# A nanobody against a bacterial fucosyltransferase

The surface our nanobody covers belongs to the alpha-1,2-fucosyltransferase of Phocaeicola vulgatus. It is built from helices, loops and a little strand, with aromatic side chains lying among polar and charged ones.

The target sequence: MSEKNQSLLKDIQNSNSVGVHIRRGDYMTKQNLVIFGNICTQKYYHDAIRIITEKVNDAVFYVFSDDISWVQTHLDIPNAVYVNWNTGESSIYDMYLMSSCKYNIIANSTFSYWAARLNKKTNMVIYPSKWYNTFTPDIFPESWCGI

The starting nanobody: QVQLQESGGGLVAAGGSLRLSCAASGNTLLIEAMGWYRQAPGKERELVASILEFGLANYADSVKGRFTISRDNAKNTVYLAMASLKPEDTAVYYCAAALGFGLGGLGTKEEEYNYWGQGTQVTVSS

Structure prediction before any mutation:
């Protein structure tokens, strides 16, 4: 794991860290929008962020996304740190870093679901209460907060 | 790395049934979709069915109502139950797996599949 990732891990461990995952790239194709689209909307992320900021003083939002540019221009995330250097095979380090946050806001994505599921010391996980547009599987622990 | 092993192919009379299995090993937590493709002699490989990690399935029109894809997450195994088999179902059937995490692993396109099995022959006699 690189020095940059090791330094970020220390920052995550020493802050009221919130891992936020936004998946857009392949979800934005016409066919994938039918299955996955209009679930993790701007409203979903703003509502999730508001829940965290009302509960947690001085939260730091560590933002993980395949489309950081879109996130920076379309979402109002306070105190944000954009993790934009782990690409390709290195994306497994994003999963590890997200699983080390004290709070998680996940997308309807396997990547962030497992990051949160492997996070044994998370204080709160916020997830979209709808997972696929046709049905929502029974995969969420009772302690997680669906919105 | 993901390794895929198919089993369950063979010769069957028209109207009969077969069940294919595909066991996945390796870094299986990263698999977002698994699917079955088939290739008949002289034809392009085509999607038969796919299934996402948490159970959403998709089928080619030619097999809807006859084939069922299912997944046993505890065993990392995908099944294709094939019923009412027709001679035109004769092909080599390939298991495939797609990784997520921004690699396009949603199972809707052949190019999304990163790992492929060696194939199992299904022959339907008339």
């Amino acid at each position: 794991m690189s020095e940059k990732n090791q330094s970020l891990l220390k920052d995550i461990q020493n802050s009221n860290s919130v891992g936020v995952h936004i998946r857009r790239g392949d979800y934005m194709t016409k066919q994938n929008l039918v299955i996955f689209g209009n679930i993790c909307t701007q409203k979903y992320y703003h509502d999730a962020i508001r829940i965290i900021t009302e509960k947690v003083n001085d939260a730091v939002f560590y933002v993980f996304s395949d489309d950081i540019s879109w996130v920076q221009t379309h979402l109002d995330i306070p105190n944000a740190v954009y993790v934009n250097w782990n690409t390709g095979e290195s994306s497994i380090y994003d999963m590890y870093l997200m699983s080390s946050c004290k709070y998680n806001i996940i997308a309807n994505s396997t990547f962030s679901y497992w990051a949160a599921r492997l996070n044994k010391k998370t204080n709160m996980v916020i997830y979209p209460s709808k997972w696929y547009n046709t049905f929502t599987p029974d995969i969420f622990p009772e302690s997680w907060c669906g919105i | 790395q993901v390794q895929l092993q198919e089993s369950g192919g063979g010769l069957v009379a028209a109207g009969g049934s077969l069940r294919l299995s595909c066991a996945a090993s390796g870094n299986t937590l990263l698999i977002e979709a698994m699917g079955w493709y088939r290739q008949a002699p002289g034809k392009e490989r085509e999607l038969v069915a796919s299934i996402l990690e948490f159970g959403l399935a998709n089928y080619a029109d030619s097999v809807k109502g006859r084939f069922t894809i299912s997944r046993d997450n505890a065993k990392n195994t995908v099944y294709l139950a094939m019923a009412s088999l027709k001679p035109e179902d004769t092909a080599v059937y390939y298991c495939a797996a797609a990784l997520g995490f921004g690699l396009g692993g949603l199972g809707t396109k052949e190019e999304e599949y990163n790992y492929w099995g060696q194939g199992t022959q299904v022959t339907v006699s008339s």

Both chains are numbered sequentially, without an antibody numbering scheme. Every structure and effect here is a model's prediction, plausible but untested by experiment. Each round makes replacements in the parent, the best design so far, and is judged against it.

## CDR1, CDR2 and the aromatic patch

Round 1 changes the binder's L to H at position 29, E to L at 53, F to Y at 54 and G to S at 55. L29 rests on target W114, E53 hydrogen-bonds to T110 and W114, F54 lies against Y113, Y132, P137 and I139, and G55 grazes Y132 and F135. Predicted affinity decreases, and the model cannot place the binder reliably. Leucine cannot make the glutamate's hydrogen bonds, though any of the replacements could be responsible.

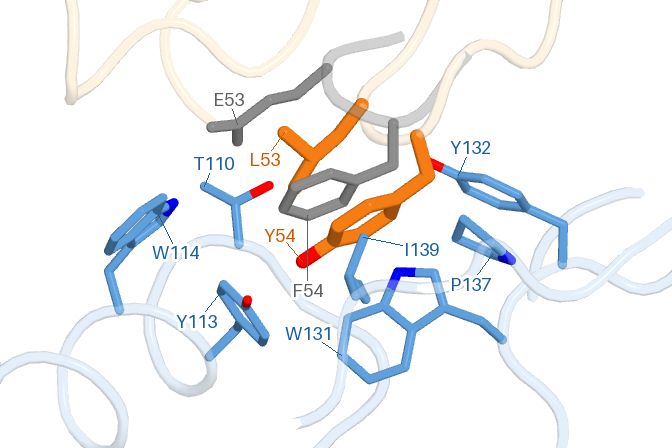
F to Y at 54 and E to L at 53, overlaid on the parent's pose near T110, W114 and Y132, with old side chains gray, new ones orange and target residues blue. Only one of the repeated predictions is pictured each time, with dashes for its possible hydrogen bonds; the description keeps to bonds found in a majority of the models.

Round 2 tries E to Y at position 32, F to A at 54, G to E at 55 and L to W at 56. E32 forms a salt bridge with target R23, L56 touches I35, Y132 and F135, and F54 and G55 sit as before. The calculation disfavors the set and settles on no clear pose. Losing both a charge pair and a large hydrophobic ring may contribute.

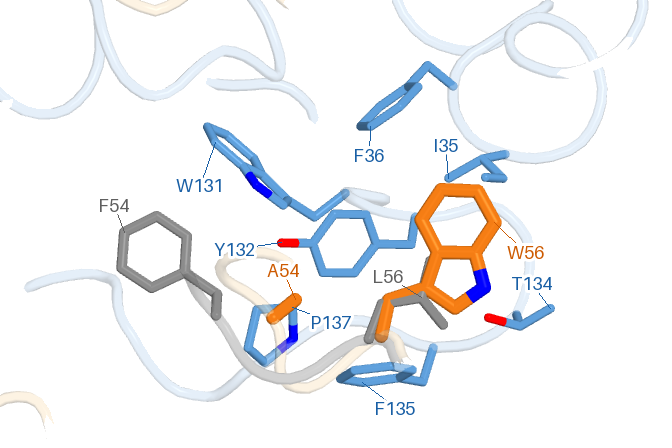
F to A at 54 and L to W at 56, overlaid on the parent's pose near I35, Y132 and F135.

In round 3 we have L to N at position 29, L to I at 30, L to A at 52 and F to Y at 101. The old residues meet target W114 (L29), I92 (L30, faintly), F36 and Y132 (L52), and F111 (F101). The combination is predicted to be harmful, with an uncertain placement. Several nonpolar contacts become smaller or more polar together, so we cannot single one out.

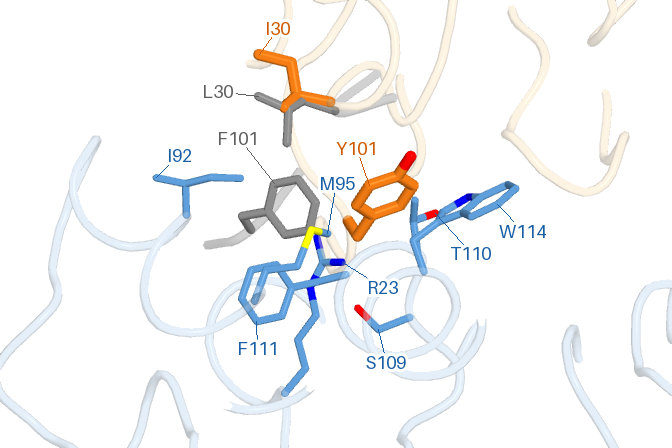
F to Y at 101 and L to I at 30, overlaid on the parent's pose near I92, M95 and F111.

Round 4 pairs E to D at position 32, the partner of target R23, with F to W at 54, beside Y132 and P137. Predicted affinity falls, and no dependable pose emerges. Both replacements preserve the chemistry, so geometry may matter: aspartate has less reach, and tryptophan needs more room.

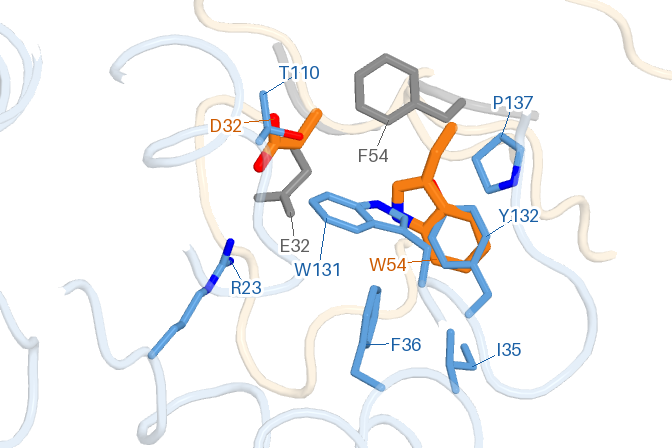
F to W at 54 and E to D at 32, overlaid on the parent's pose near R23, Y132 and P137.

## Around target F111

Round 5 makes one replacement, F to L at position 101, where the CDR3 ring meets target F111. It is disfavored by the calculation, and the binding mode becomes unclear. Leucine is also hydrophobic, which suggests that the ring's size or flat face matters.

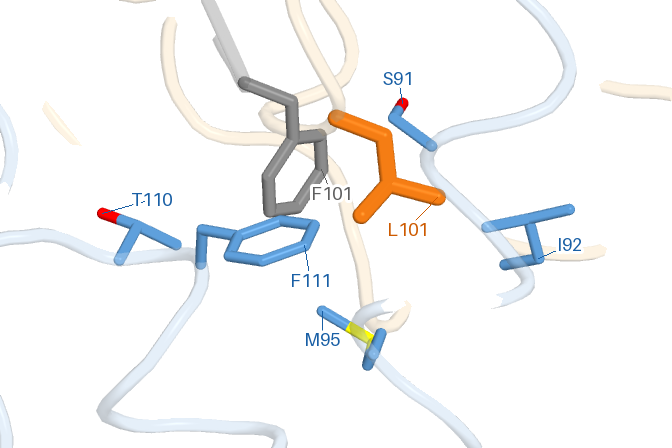
F to L at 101, with target I92, M95 and F111.

Round 6 combines F to V at position 101 with E to T at 32, altering the partners of target F111 and R23. Predicted affinity decreases, again without a trustworthy pose. Valine offers even less surface than leucine, and threonine cannot form a salt bridge; either could explain it.

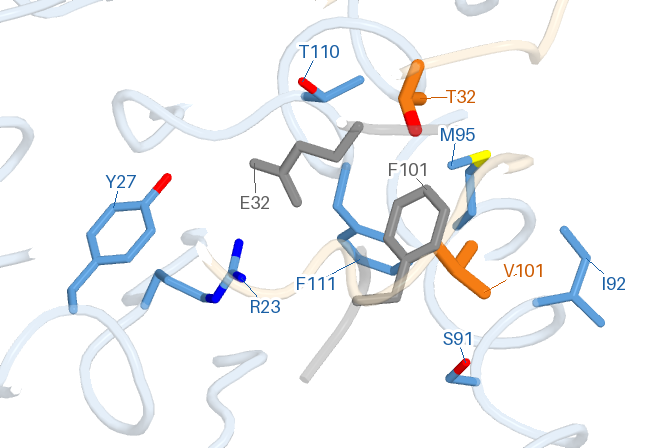
F to V at 101 and E to T at 32, with target R23, T110 and F111.

## The rim of the aromatic patch

Round 7 brings E to Q at position 53 and L to H at 56. The glutamate hydrogen-bonds to target T110 and W114, and the leucine lies against I35, Y132 and F135. Predicted affinity increases sharply, and this becomes the parent. Q53 keeps the bond to W114 and rests on T110, while H56 retains I35 and Y132 and hydrogen-bonds to T134. Binder E32 trades its salt bridge for a hydrogen bond to T110. Neutral polar groups may suit this rim by bonding without burying a charge, but the pair shares the credit.

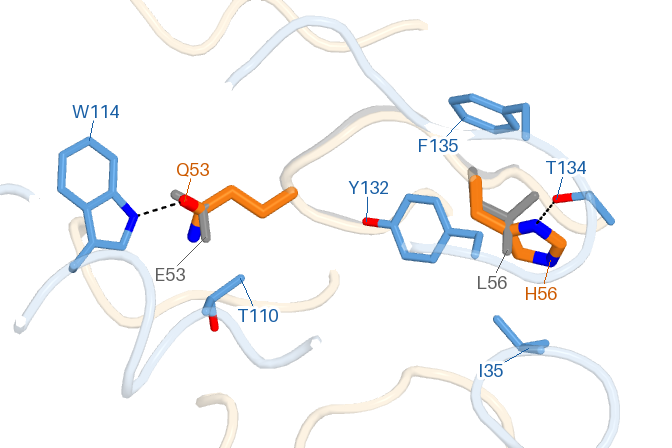
L to H at 56 and E to Q at 53, with target T110, W114, Y132 and T134.

Round 8 changes L to T at position 29, L to Q at 52, G to S at 55 and L to V at 103. L29 covers target W114, L52 covers F36 and Y132, G55 skims Y132 and F135, and L103 has no regular partner. The set is predicted to be very harmful, leaving the pose unresolved. Polar side chains may be poor substitutes for leucines against aromatic rings.

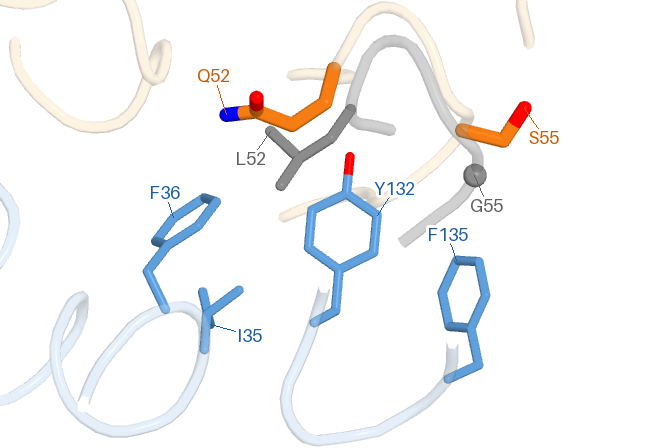
L to Q at 52 and G to S at 55, with target F36, Y132 and F135.

## CDR3, CDR2 and the helix carrying N32

Round 9 is T to F at position 108, where threonine touches and hydrogen-bonds to target Q31. The calculation favors it, and we carry it forward. The ring spreads across Q31, N32 and I35, and binder F101 gains a backbone hydrogen bond to S91. Broader coverage of the helix probably outweighs the lost bond to Q31.

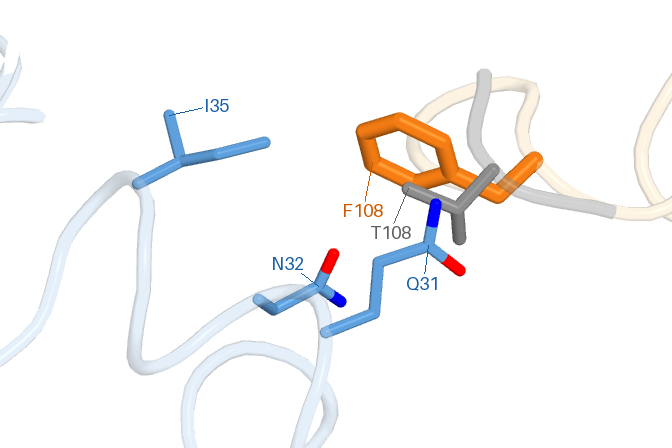
T to F at 108, with target Q31, N32 and I35.

Round 10 tries G to P at position 105, which has no lasting contact, and L to F at 106, which touches target Y27, N32 and F36. The pair is predicted to be harmless but no real help, so the parent stays. F106 keeps the same partners and P105 finds none. Elsewhere, new backbone bonds to R23 may offset losses, including the bond to S91.

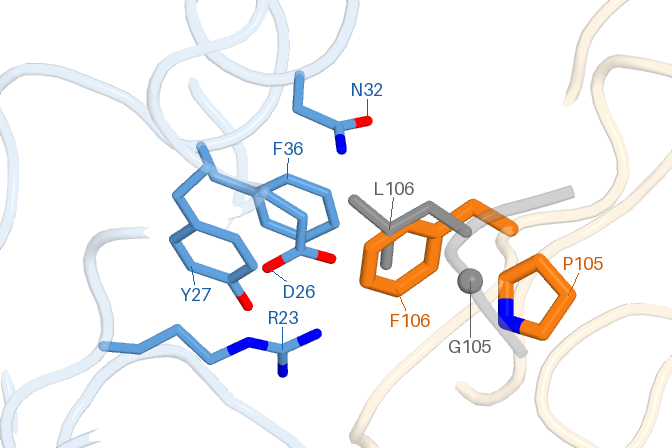
L to F at 106 and G to P at 105, with target Y27, N32 and F36.

Round 11 makes F to L at position 54. This ring now nestles among target T110, Y113, W114, W131, Y132, P137 and I139, with its backbone bonded to Y132. Predicted affinity decreases steeply, and the model loses a definite pose. Leucine probably cannot fill this pocket as phenylalanine does. Tyrosine, tryptophan and alanine also appeared in disfavored sets, consistent with a close fit.

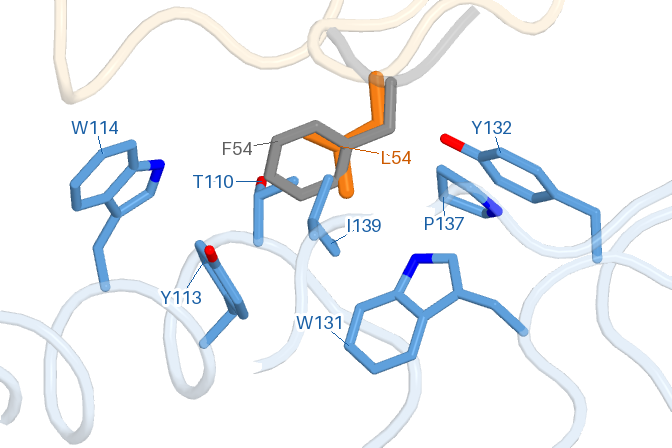
F to L at 54, with target Y113, W114, W131 and Y132.

Round 12 joins H to I at position 56 with L to F at 106. H56 touches target I35 and Y132 and bonds to T134; L106 lies on Y27, N32 and F36. The calculation disfavors this pair. I56 picks up F135 but cannot bond to T134, F106 adds R23, and binder F54 loses W114 and W131. Since F106 was tolerated alongside P105, losing the histidine is the likelier cause.

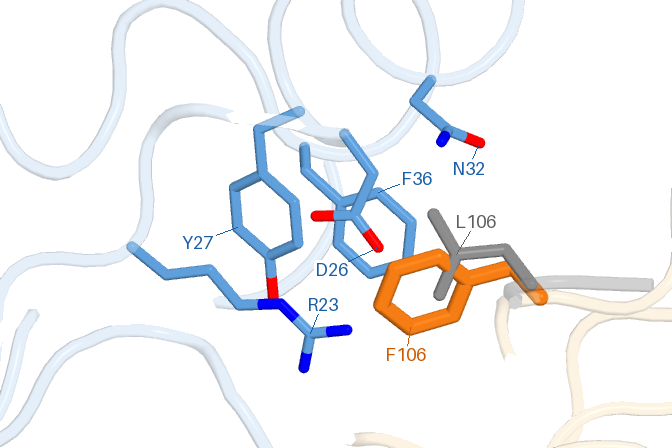
L to F at 106, with target R23, Y27, N32 and F36.

Round 13 makes L to F at position 30, G to P at 105, L to F at 106 and K to G at 109. L30 only brushes target I92, L106 touches Y27, N32 and F36, and the other two lack steady partners. Together they are predicted to be helpful, giving a new parent. F30 reaches M95, P105 settles on R23, G25 and N32, F106 bonds to N32 through its backbone, and L103 gains a backbone bond to H21. Comparison with round 10 points to F30, G109 or both, perhaps acting with the proline to reshape CDR3. G109 itself makes no stable contact.

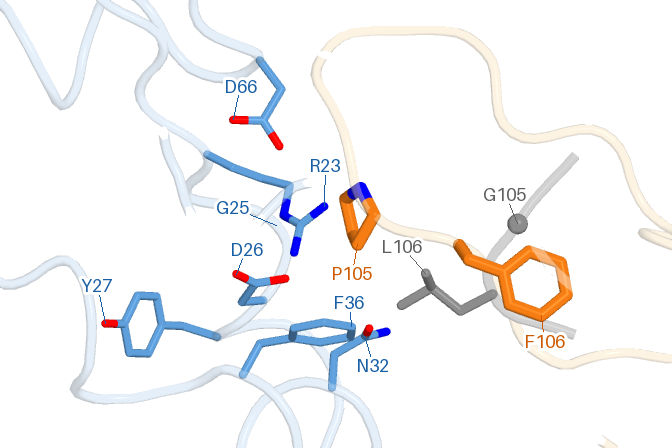
L to F at 106 and G to P at 105, with target R23, G25 and N32.

Round 14 tests F to L at position 30, against target M95, and F to Y at 108, against Q31, N32 and I35. Predicted affinity goes down. Y108 keeps those partners, whereas L30 loses hold of M95. That hints at a role for the ring at 30, although the added hydroxyl could also cost something.

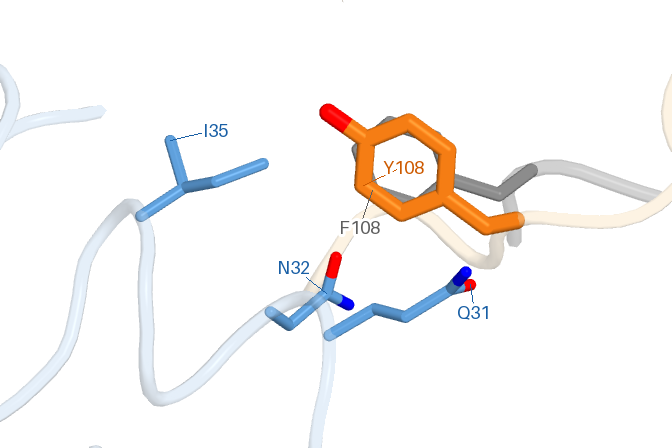
F to Y at 108, with target Q31, N32 and I35.

## The CDR3 tip and its surroundings

Round 15 is L to P at position 103. The leucine now sits among target H21, F64, S65, D66, D94 and F111, its backbone bonded to H21. The calculation strongly disfavors the replacement. Of those partners, proline keeps only S65 and D66, probably because it is shorter, restricts the backbone and lacks an amide hydrogen.

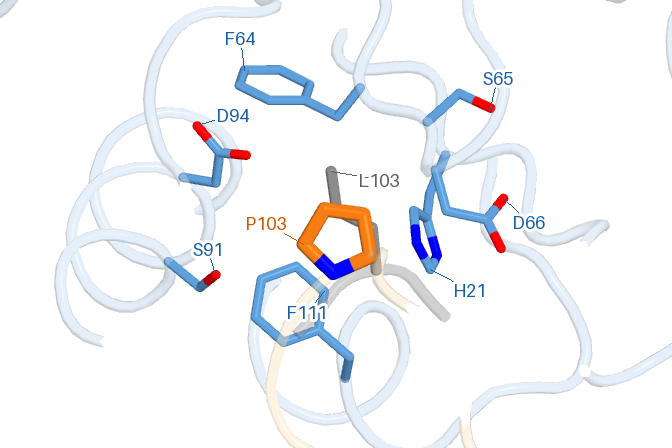
L to P at 103, with target H21, F64, S65 and D66.

Round 16 introduces G to D at position 55, just grazing target Y132 and F135, and F to Y at 106, whose backbone bonds to N32. The pair is predicted to be very harmful, and no convincing pose remains. These contacts do not explain so large a drop. Every set replacing G55 has been disfavored, so its flexibility or small size may matter, though it is never changed alone.

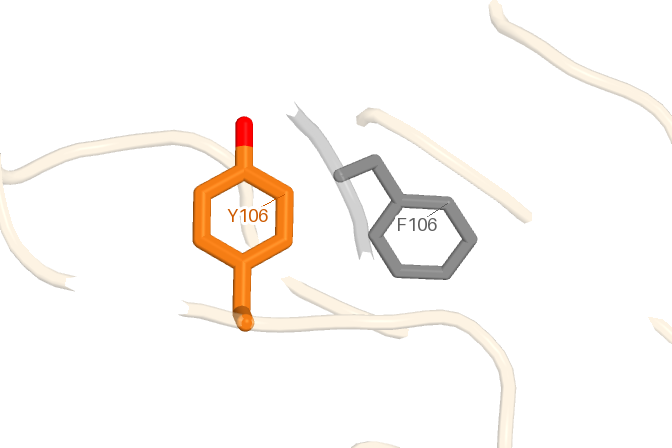
F to Y at 106, overlaid on the parent's pose, with no target residue near enough to draw.

Round 17 changes E to H at position 32, which bonds to target T110, and L to Y at 103, in the pocket by H21 and F64. Predicted affinity decreases greatly. H32 hardly reaches T110, while Y103 touches D66 and makes a backbone bond to R23, giving up the rest of the pocket. Tyrosine may be too bulky, but the lost bond to T110 could matter too.

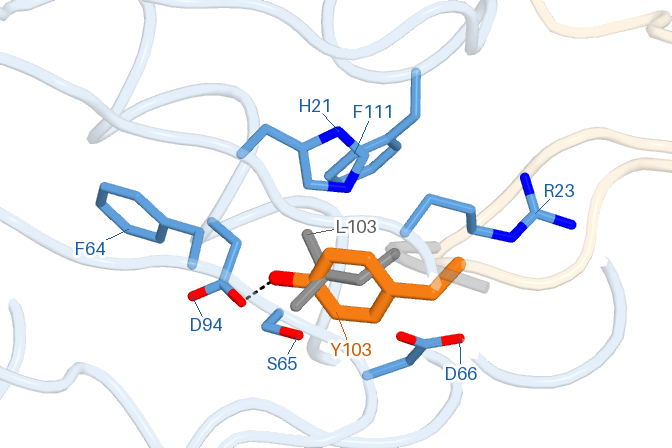
L to Y at 103, with target H21, R23, F64 and D66.

## What this target wants

The best design comes from round 13 and carries F30, Q53, H56, P105, F106, F108 and G109 as replacements. Its predicted affinity is far above that of the start, and its modelled interface is confident.

Its sequence: QVQLQESGGGLVAAGGSLRLSCAASGNTLFIEAMGWYRQAPGKERELVASILQFGHANYADSVKGRFTISRDNAKNTVYLAMASLKPEDTAVYYCAAALGFGLGPFGFGEEEYNYWGQGTQVTVSS

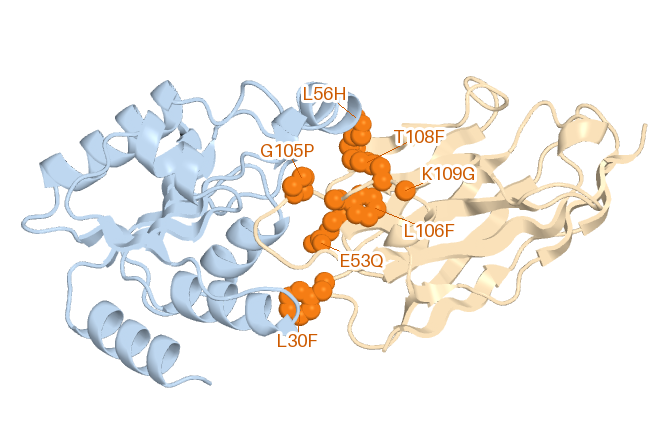
The whole final complex, with the target pale blue, the binder pale orange and side chains that differ from the start as orange spheres.

The predictions favor hydrophobic side chains of the right shape. Single replacements support binder F54 in the pocket by target Y113 and Y132, F101 against F111, L103 by H21 and F64, and F108 along Q31, N32 and I35.

With less certainty, since they change only in groups, the predictions favor hydrogen-bonding side chains at the rim: binder E32 to target T110, Q53 to W114 and H56 to T134. Similar evidence supports L29 on W114, F30 on M95, L52 on F36 and Y132, and P105 and F106 beside N32.

The calculation argues against shrinking the rings at 54 and 101 or putting proline at 103. More tentatively, it advises against bulk at 103, polar residues at 29 and 52, and any side chain at 55.